# Fitting a minibinder to a helix and strand edge of a DUF3990 protein

This site on a bacterial DUF3990 domain-containing protein poses a mixed chemical problem. A binder must pair with a strand edge, cover a hydrophobic patch on the neighboring helix, and accommodate the acidic side chains at either end of that patch.

Target sequence: MIDKFEYYHGAALVRVVDDPRCYSIKKRGQQGYLVNDAIFVFLKYSTKSRSPWEFSFDAEDVLHNNLMQEEYGEAFLGLICGGDGICGLGWSEAKELLGGQAGRIAAGRKHNRSYSVWGTTGEWKRKISLRRWPALLFEPVTGIEMLGEEYATSN

Starting 64-residue binder: QGREVIVTANPEDDPDRRFTRESAKRLLLYFAMFLEESGKYDVDISYDEDDPNTLIARIRRKAQ

Computed backbone of the complex, before any changes:
């Protein structure tokens, strides 16, 4: 027998394995995974067939992700929206949506659109592309430091 | 030989959430099933020789 969570977690993690920047995944807790020994990922799933999808974060979830953010610099969420897709967030963004406390995050999407996301504190100002998962795990911090290093010689 | 991805699960890594060796095995086996059904991967699952509580899935993307 296959449990529903195994299907949903499997679907999200297959996308991570398929990314050429992934070389390892270690299960870290019931809902957590450590990618490349450095990138903490926390998965939540909803089985609803239609938008919107809701995800509960209890106090233990908040504490765990806060600790992982401190340890690894950031923690990442995969919000698995039924059979629709995966809404990828940084824990920094999720904390803002939750007001730093236990609560709920919801994601909604119309066909061929990006995710709208909201939480206890209101709606997030930006839409979240389906392409963000799993790319957000591997995207470097963009900024002047990266550009400066890459422009040591002229293009 | 293609790129290898290592996936591990150890129930001792989450002392506050007690899951069994059997549930860790089921998670990895079903994950391997998804990968193998895609036709893109070869997957080997074994126990770690140095830690019998750790399951290891070795995943190699097939060429092309």
């Amino acid at each position: 027998m296959i449990d529903k969570f195994e299907y949903y977690h499997g679907a999200a993690l297959v996308r991570v394995v398929d990314d050429p920047r992934c070389y390892s995944i270690k299960k870290r807790g019931q809902q957590g995974y450590l990618v490349n020994d450095a990138i903490f990922v926390f998965l939540k799933y909803s089985t609803k067939s239609r938008s919107p999808w809701e995800f509960s974060f209890d106090a233990e979830d908040v504490l765990h992700n806060n600790l992982m953010q401190e340890e690894y610099g950031e923690a990442f969420l995969g919000l698995i929206c039924g059979g629709d897709g995966i809404c990828g967030l940084g824990w920094s963004e999720a904390k803002e949506l939750l007001g730093g406390q236990a609560g709920r995050i919801a994601a909604g999407r119309k066909h061929n659109r990006s995710y709208s996301v909201w939480g206890t504190t209101g709606e997030w100002k930006r839409k979240i592309s389906l392409r963000r998962w799993p790319a957000l795990l591997f995207e470097p911090v963009t900024g002047i430091e990266m550009l400066g290093e890459e422009y040591a010689t002229s293009n | 030989q293609g790129r290898e991805v290592i996936v591990t699960a150890n129930p001792e890594d989450d002392p506050d959430r007690r899951f069994t060796r059997e549930s860790a095995k089921r998670l990895l086996l079903y994950f391997a099933m998804f990968l193998e059904e895609s036709g893109k991967y070869d997957v080997d699952i074994s126990y770690d020789e140095d830690d019998p509580n750790t399951l290891i899935a070795r995943i190699r993307r097939k060429a092309q």

The binder's first strand makes backbone hydrogen bonds to target Tyr23, Ile25 and Lys27, while its helix lies over target Leu13, Val14 and Val17, between target Glu6 and Asp18. Residues belong to the binder unless labeled as the target's.

All structures and outcomes here are computed predictions, untested by experiment. Each mutant is compared with the parent, meaning the best design so far.

## The helix face and its borders

The first mutant changes serine 23 to methionine, at a helix position with no lasting target contact. Its rank is essentially unchanged, so the parent stays. The mutant cannot be placed reliably on the target, leaving the methionine's role unknown.

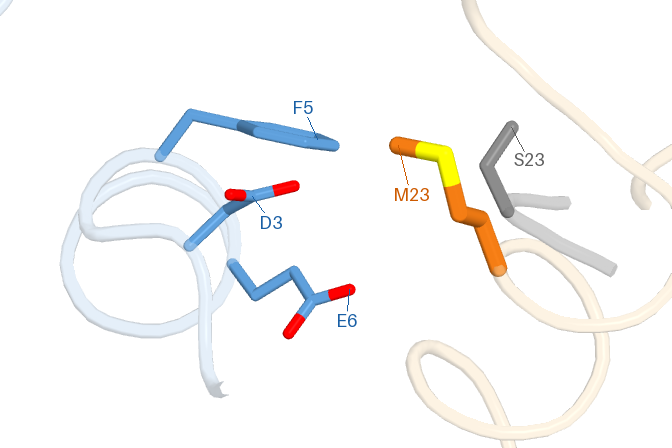
Serine 23 to methionine near target Phe5 and Glu6, with the old side chain gray, the new one orange and target residues blue. Each close-up shows one of several predicted models, with close polar atoms joined by dashes; some don't hold up in repeat predictions, and the text doesn't count them.

Tyrosine 30 to phenylalanine and phenylalanine 31 to tyrosine move a hydroxyl between adjacent rings. Tyr30 rests on target Ile2 and Glu6, and Phe31 on target Leu13, Val14 and Val17. Predicted affinity is lower, with no dependable binding geometry. Burying a hydroxyl in the hydrophobic patch may be costly, but either mutation could be responsible.

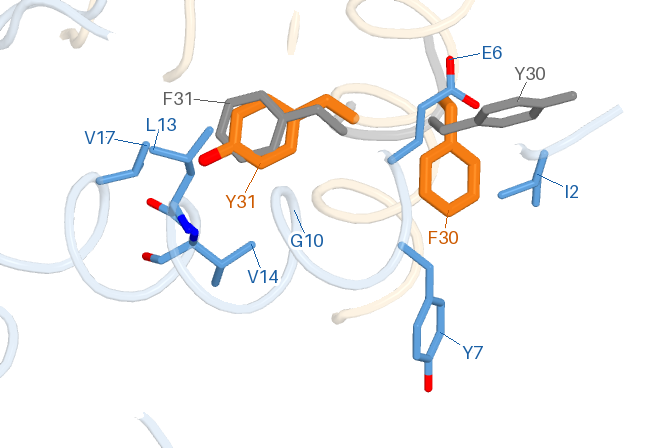
Tyrosine 30 to phenylalanine and phenylalanine 31 to tyrosine, near target Ile2, Glu6, Leu13, Val14 and Val17.

Arginine 17 to lysine alters a loop residue touching target Gln30, while leucine 35 to alanine trims a helix residue touching target Val14. The modelled interface improves, and both are kept. Lys17 makes no persistent contact and Ala35 only grazes target Val14, but Phe19 gains target Phe5, and Ser23 and Arg26 add contacts with target Glu6. The helix may be settling more closely there.

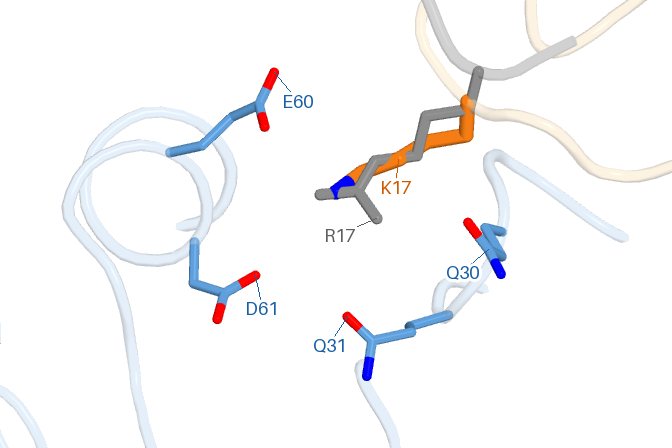
Arginine 17 to lysine, near target Gln30 and Glu60.

On the second strand, tyrosine 41 to phenylalanine removes a hydrogen bond to target Asp18. This is predicted to strengthen binding greatly, and the mutant becomes the parent. Phe41 lies against target Val17 and Asp18, and Arg61 gains a hydrogen bond to that aspartate's backbone, though Arg3 loses one to target Val17. An exposed hydrogen bond competes with water, so the packing may simply be worth more.

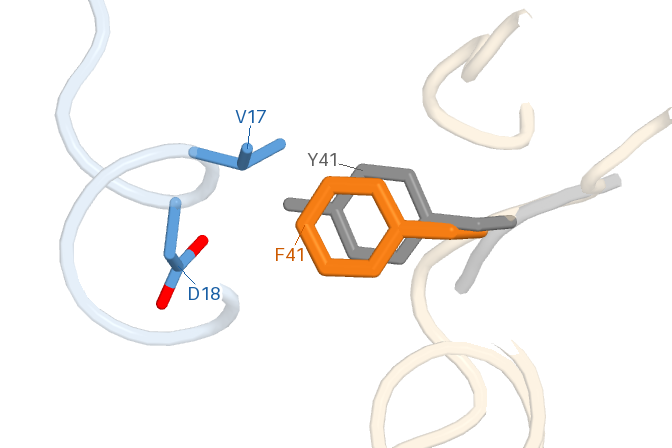
Tyrosine 41 to phenylalanine, beside target Val17 and Asp18.

Next come isoleucine 6 to valine, where the backbone pairs with target Tyr23 and Ile25, and phenylalanine 31 to histidine, over the hydrophobic patch. The mutant ranks far lower and has no trustworthy placement. Valine can make the same backbone bonds, so suspicion falls on the smaller, more polar histidine ring.

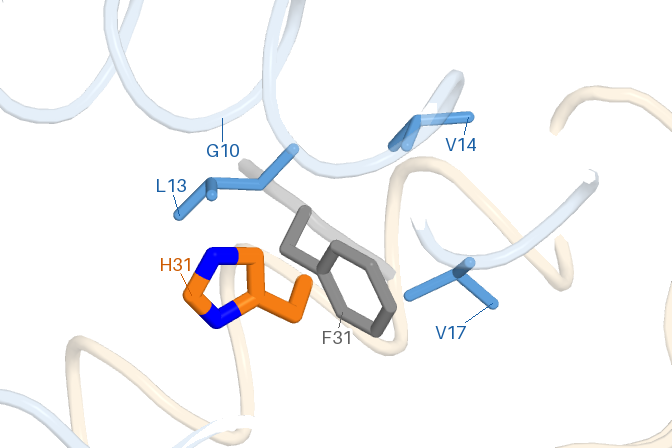
Phenylalanine 31 to histidine, facing target Leu13, Val14 and Val17.

Leucine 27 to phenylalanine enlarges a helix residue touching target Glu6, His9, Lys27 and Tyr33, while phenylalanine 41 to tyrosine restores the hydroxyl beside target Val17 and Asp18. The modelled interface deteriorates. Phe27 reaches target Leu13 but leaves target Glu6 and His9. Tyr41 regains its hydrogen bond to target Asp18, as Lys40 and Arg61 each lose an interaction with it. Given the earlier result at position 41, the reversal probably contributes.

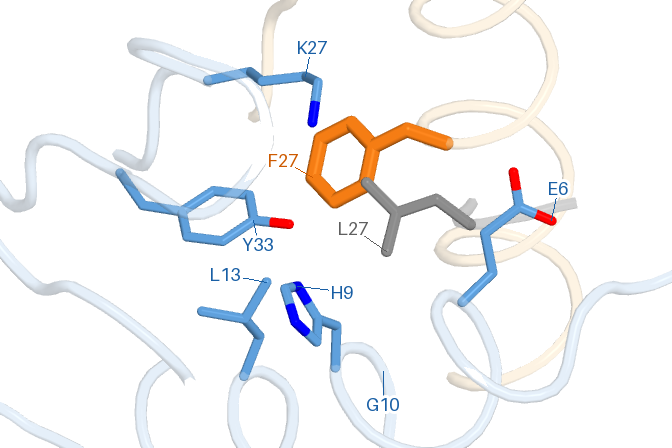
Leucine 27 to phenylalanine, among target Glu6, His9, Leu13, Lys27 and Tyr33.

## The polar rim

Arginine 18 to lysine is paired with serine 23 to methionine. In this parent, loop residue Arg18 hydrogen-bonds to target Gln30, and Ser23 to target Glu6. Predicted affinity is higher, and both carry forward. The hydrogen bonds go, but Lys18 still touches target Gln30, and Met23 spans target Phe5 and Glu6. That packing may help, although methionine alone made no difference earlier, so Lys18 or the intervening mutations may matter.

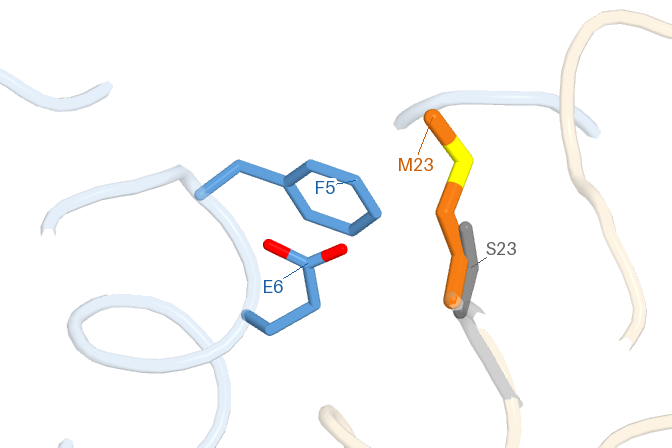
Serine 23 to methionine, beside target Phe5 and Glu6.

Glutamate 4 to valine changes a loop residue that brushes target Tyr23, and alanine 35 to aspartate changes one now resting on target Val14. The mutant ranks lower and docks differently. Val4 remains marginal, while Asp35 loses contact, plausibly because a carboxylate prefers water to a valine surface.

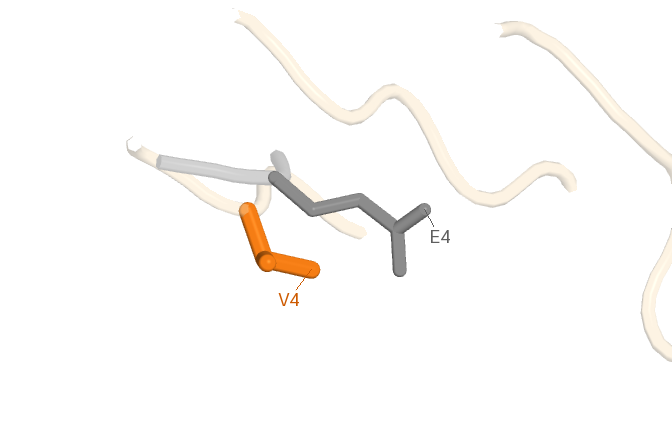
Glutamate 4 to valine, with no target residue close enough to show.

Arginine 61 to glutamate reverses a third-strand charge that forms a salt bridge with target Asp18 and hydrogen-bonds to its backbone. The mutation is predicted to weaken binding. Glu61 disengages, and new Arg3 contacts do not compensate. The likely cause is that attraction to the aspartate becomes repulsion.

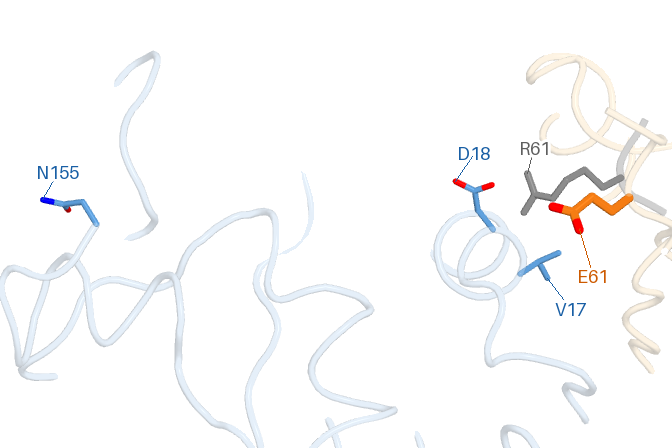
Arginine 61 to glutamate, near target Val17 and Asp18.

## Where the helices meet

Phenylalanine 31 to tyrosine, on the hydrophobic patch, now accompanies isoleucine 59 to valine, on the third strand against target Val17. Predicted affinity is much lower. Both positions keep their neighbors, though Met23 loses target Glu6 and Ala35 loses target Val14. These contacts hardly explain so large a drop; a buried hydroxyl or looser valine packing might.

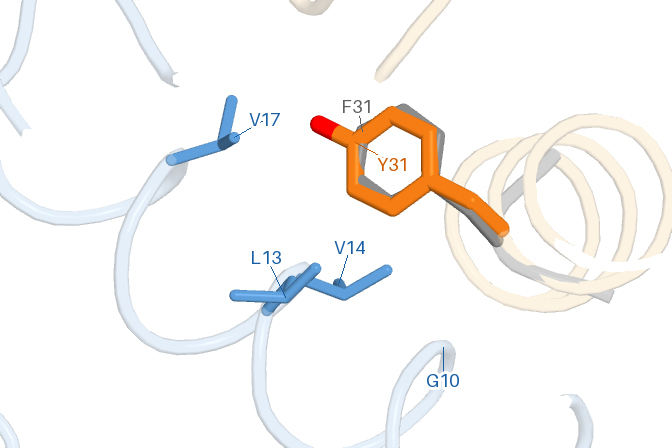
Phenylalanine 31 to tyrosine, facing target Leu13, Val14 and Val17.

Phenylalanine 19 to proline removes a loop's aromatic contact with target Phe5 and Lys27, and leucine 27 to tryptophan adds bulk beside target Glu6, His9, Lys27 and Tyr33. The mutant ranks lower. Trp27 hydrogen-bonds to target Tyr33 but leaves target Glu6 and His9, Pro19 only skims target Gln30, and Met23 loses its packing. Uncovering the start of the target helix probably outweighs the gains.

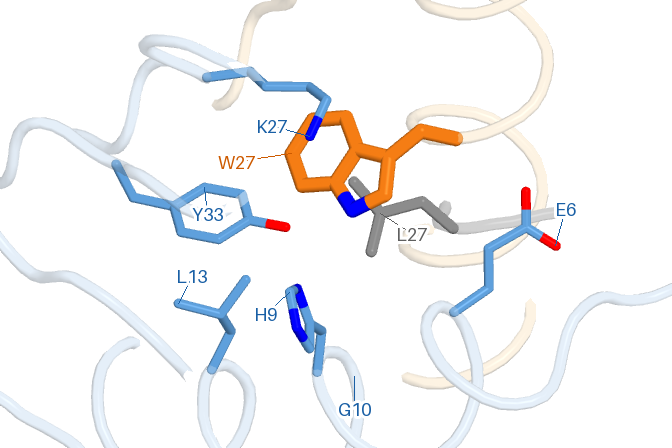
Leucine 27 to tryptophan, among target Glu6, His9, Lys27 and Tyr33.

Phenylalanine 31 to methionine and alanine 35 to proline alter two residues on the patch around target Val14. The modelled interface deteriorates sharply. The binder shifts, and neither new residue holds a contact. Losing the flat ring could contribute, as could proline, which lacks the amide hydrogen used in helical bonding.

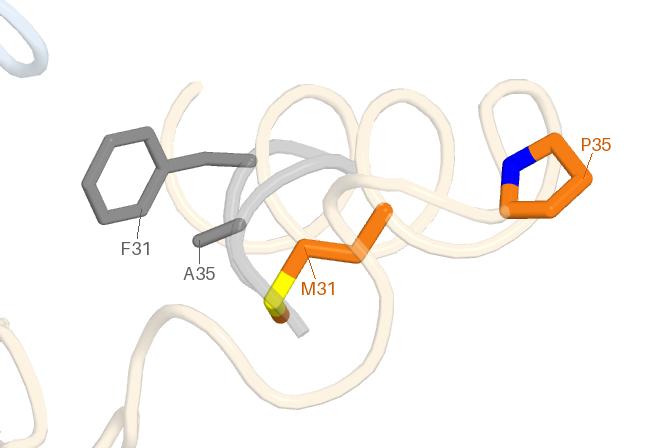
Phenylalanine 31 to methionine and alanine 35 to proline, with the parent overlaid on the new pose and no target residue close enough to show.

Leucine 27 to valine shortens the side chain spanning target Glu6, His9, Lys27 and Tyr33. The mutant ranks far lower, and its placement is uncertain. Leucine appears to bridge the target's helix and strands, and valine may leave a gap that nothing in this parent fills.

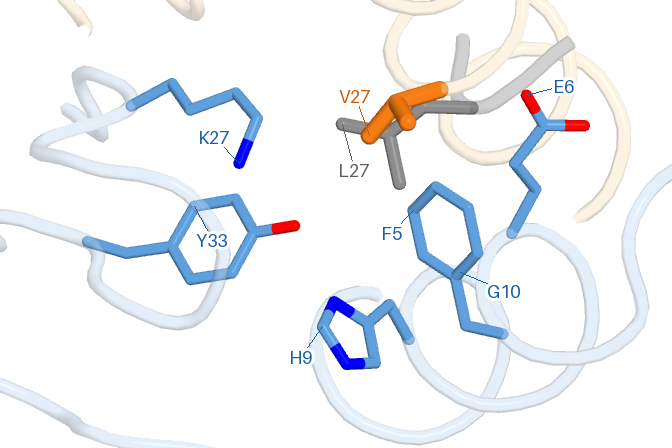
Leucine 27 to valine, near target Glu6, His9, Lys27 and Tyr33.

Arginine 26 to leucine removes a salt bridge to target Glu6, while phenylalanine 31 to alanine takes the ring off the hydrophobic patch. Together they are predicted to weaken binding greatly. No reliable complex emerges, and the costs of losing charge and packing cannot be separated.

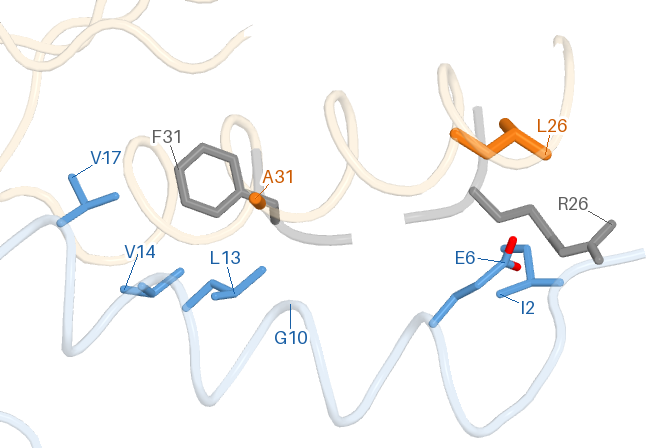
Arginine 26 to leucine and phenylalanine 31 to alanine, near target Glu6, Leu13, Val14 and Val17.

Arginine 26 to phenylalanine removes the same salt bridge, this time with phenylalanine 34 to threonine, where the ring covers target Tyr7, Gly10, Ala11 and Val14. Predicted affinity is far lower, again without a settled geometry. The target's small glycine and alanine probably leave a hollow that threonine cannot fill, though position 26 may share the blame.

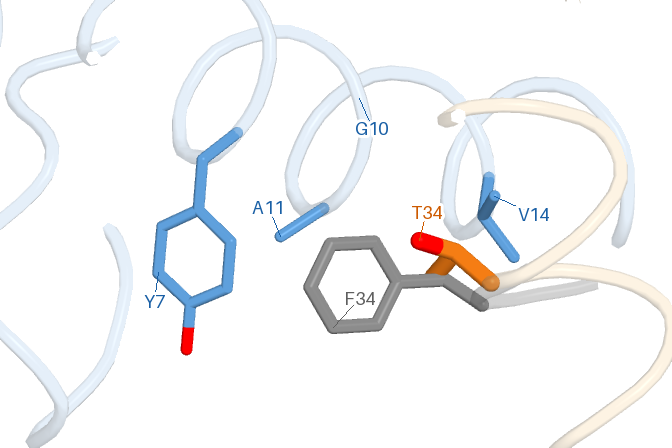
Phenylalanine 34 to threonine, over target Tyr7, Gly10, Ala11 and Val14.

## The strand edge and its surroundings

Valine 7 to isoleucine adds one carbon to a first-strand residue lying against target Ile25. The mutant ranks higher and becomes the parent. Ile7 keeps the same partner, and Phe34 loses target Gly10, so the contacts offer no clear explanation. The extra carbon may fill space more snugly.

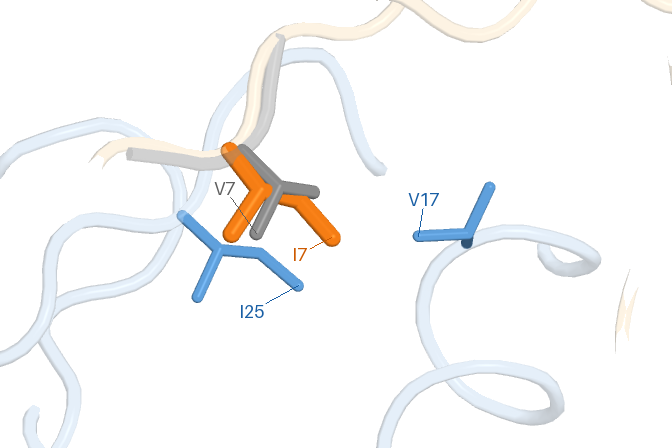
Valine 7 to isoleucine, beside target Val17 and Ile25.

Two loop mutations follow: arginine 3 to glutamate, against target Tyr23, and phenylalanine 19 to methionine, against target Phe5 and Lys27. The modelled interface deteriorates. Glu3 loses contact, Met19 keeps only target Lys27, and Arg61 trades its hold on target Asp18 for nearby backbone bonds. Lost aromatic packing and the lost salt bridge are both plausible causes.

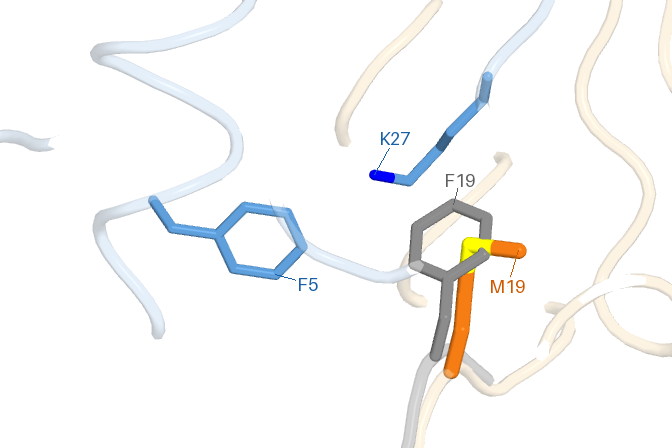
Phenylalanine 19 to methionine, beside target Phe5 and Lys27.

Aspartate 13 to glutamate lengthens a loop residue with no stable contact, and phenylalanine 34 to leucine replaces the ring on target Tyr7 and Ala11. Predicted affinity is much lower. Glu13 just reaches target Lys26, and Leu34 retains both partners, which leaves the drop largely unexplained. Leucine may cover this shallow surface less well than a ring.

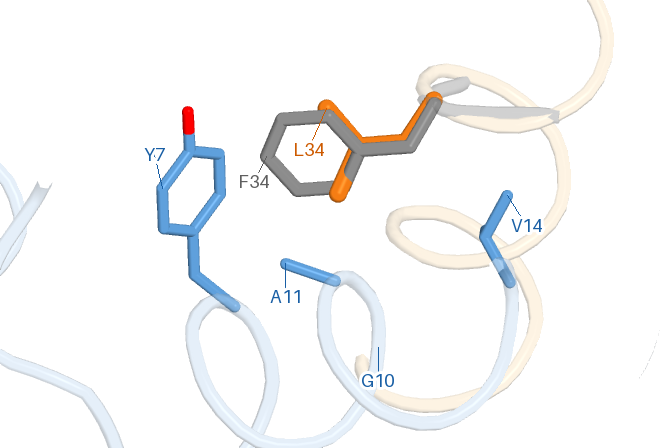
Phenylalanine 34 to leucine, over target Tyr7, Gly10, Ala11 and Val14.

Alanine 9 to leucine enlarges a first-strand residue that grazes target Lys27, while leucine 27 to valine shortens the bridge across target Glu6, His9, Lys27 and Tyr33. The pair is predicted to strengthen binding and is kept. Val27 retains target Glu6 and His9, Leu9 takes over target Lys27 and Tyr33, and Asp13 gains a backbone hydrogen bond to target Gly29. Since valine alone ranked far lower in a nearly identical parent, Leu9 probably fills the space it vacates.

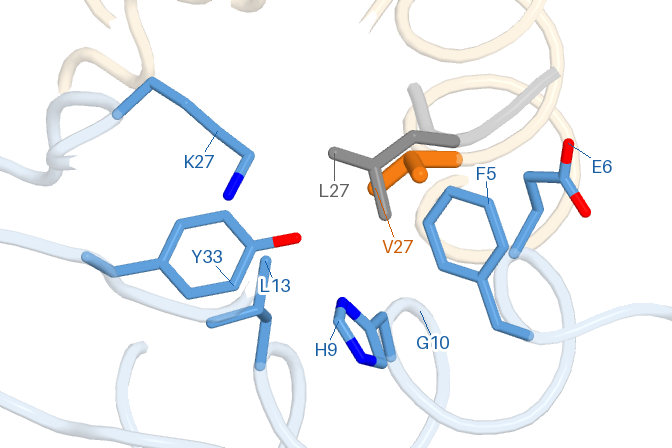
Leucine 27 to valine, among target Glu6, His9, Leu13, Lys27 and Tyr33.

## The whole interface

This last mutant is the best overall, ranking far above the start with a confidently predicted interface. It carries Ile7, Leu9, Lys17, Lys18, Met23, Val27, Ala35 and Phe41.

Final sequence: QGREVIITLNPEDDPDKKFTREMAKRVLLYFAMFAEESGKFDVDISYDEDDPNTLIARIRRKAQ

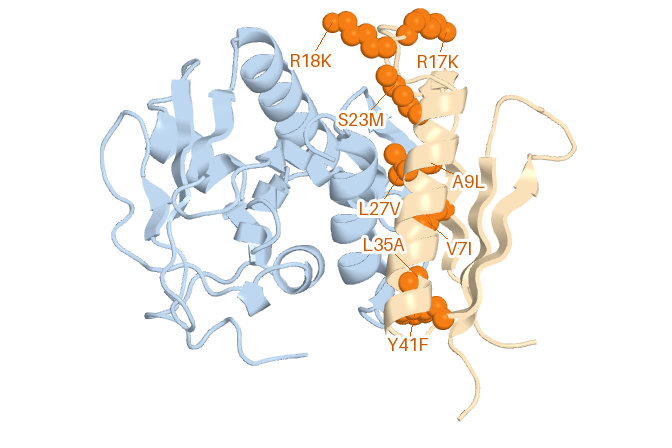
The final complex, with the target pale blue, the binder pale orange and side chains that differ from the start as orange spheres.

The predictions favor a binder that pairs with the target strand through the backbone of positions 6 and 8, with isoleucine between them, and covers the target helix with phenylalanines at 31, 34 and 41. They also favor aliphatic bulk reaching target Lys27 and Tyr33, supplied by leucine at either 27 or 9. At the rim, the preferred design places Phe19 and Met23 on target Phe5, Arg26 by target Glu6, and Lys40 and Arg61 by target Asp18.

The predictions argue against a hydroxyl at 41, an acid at 61, and shortening 27 without filling the space. On the less direct evidence of paired mutations, they also discourage replacing Phe19, Arg26, Phe31 or Phe34, placing an aromatic ring at 27, or putting aspartate or proline at 35.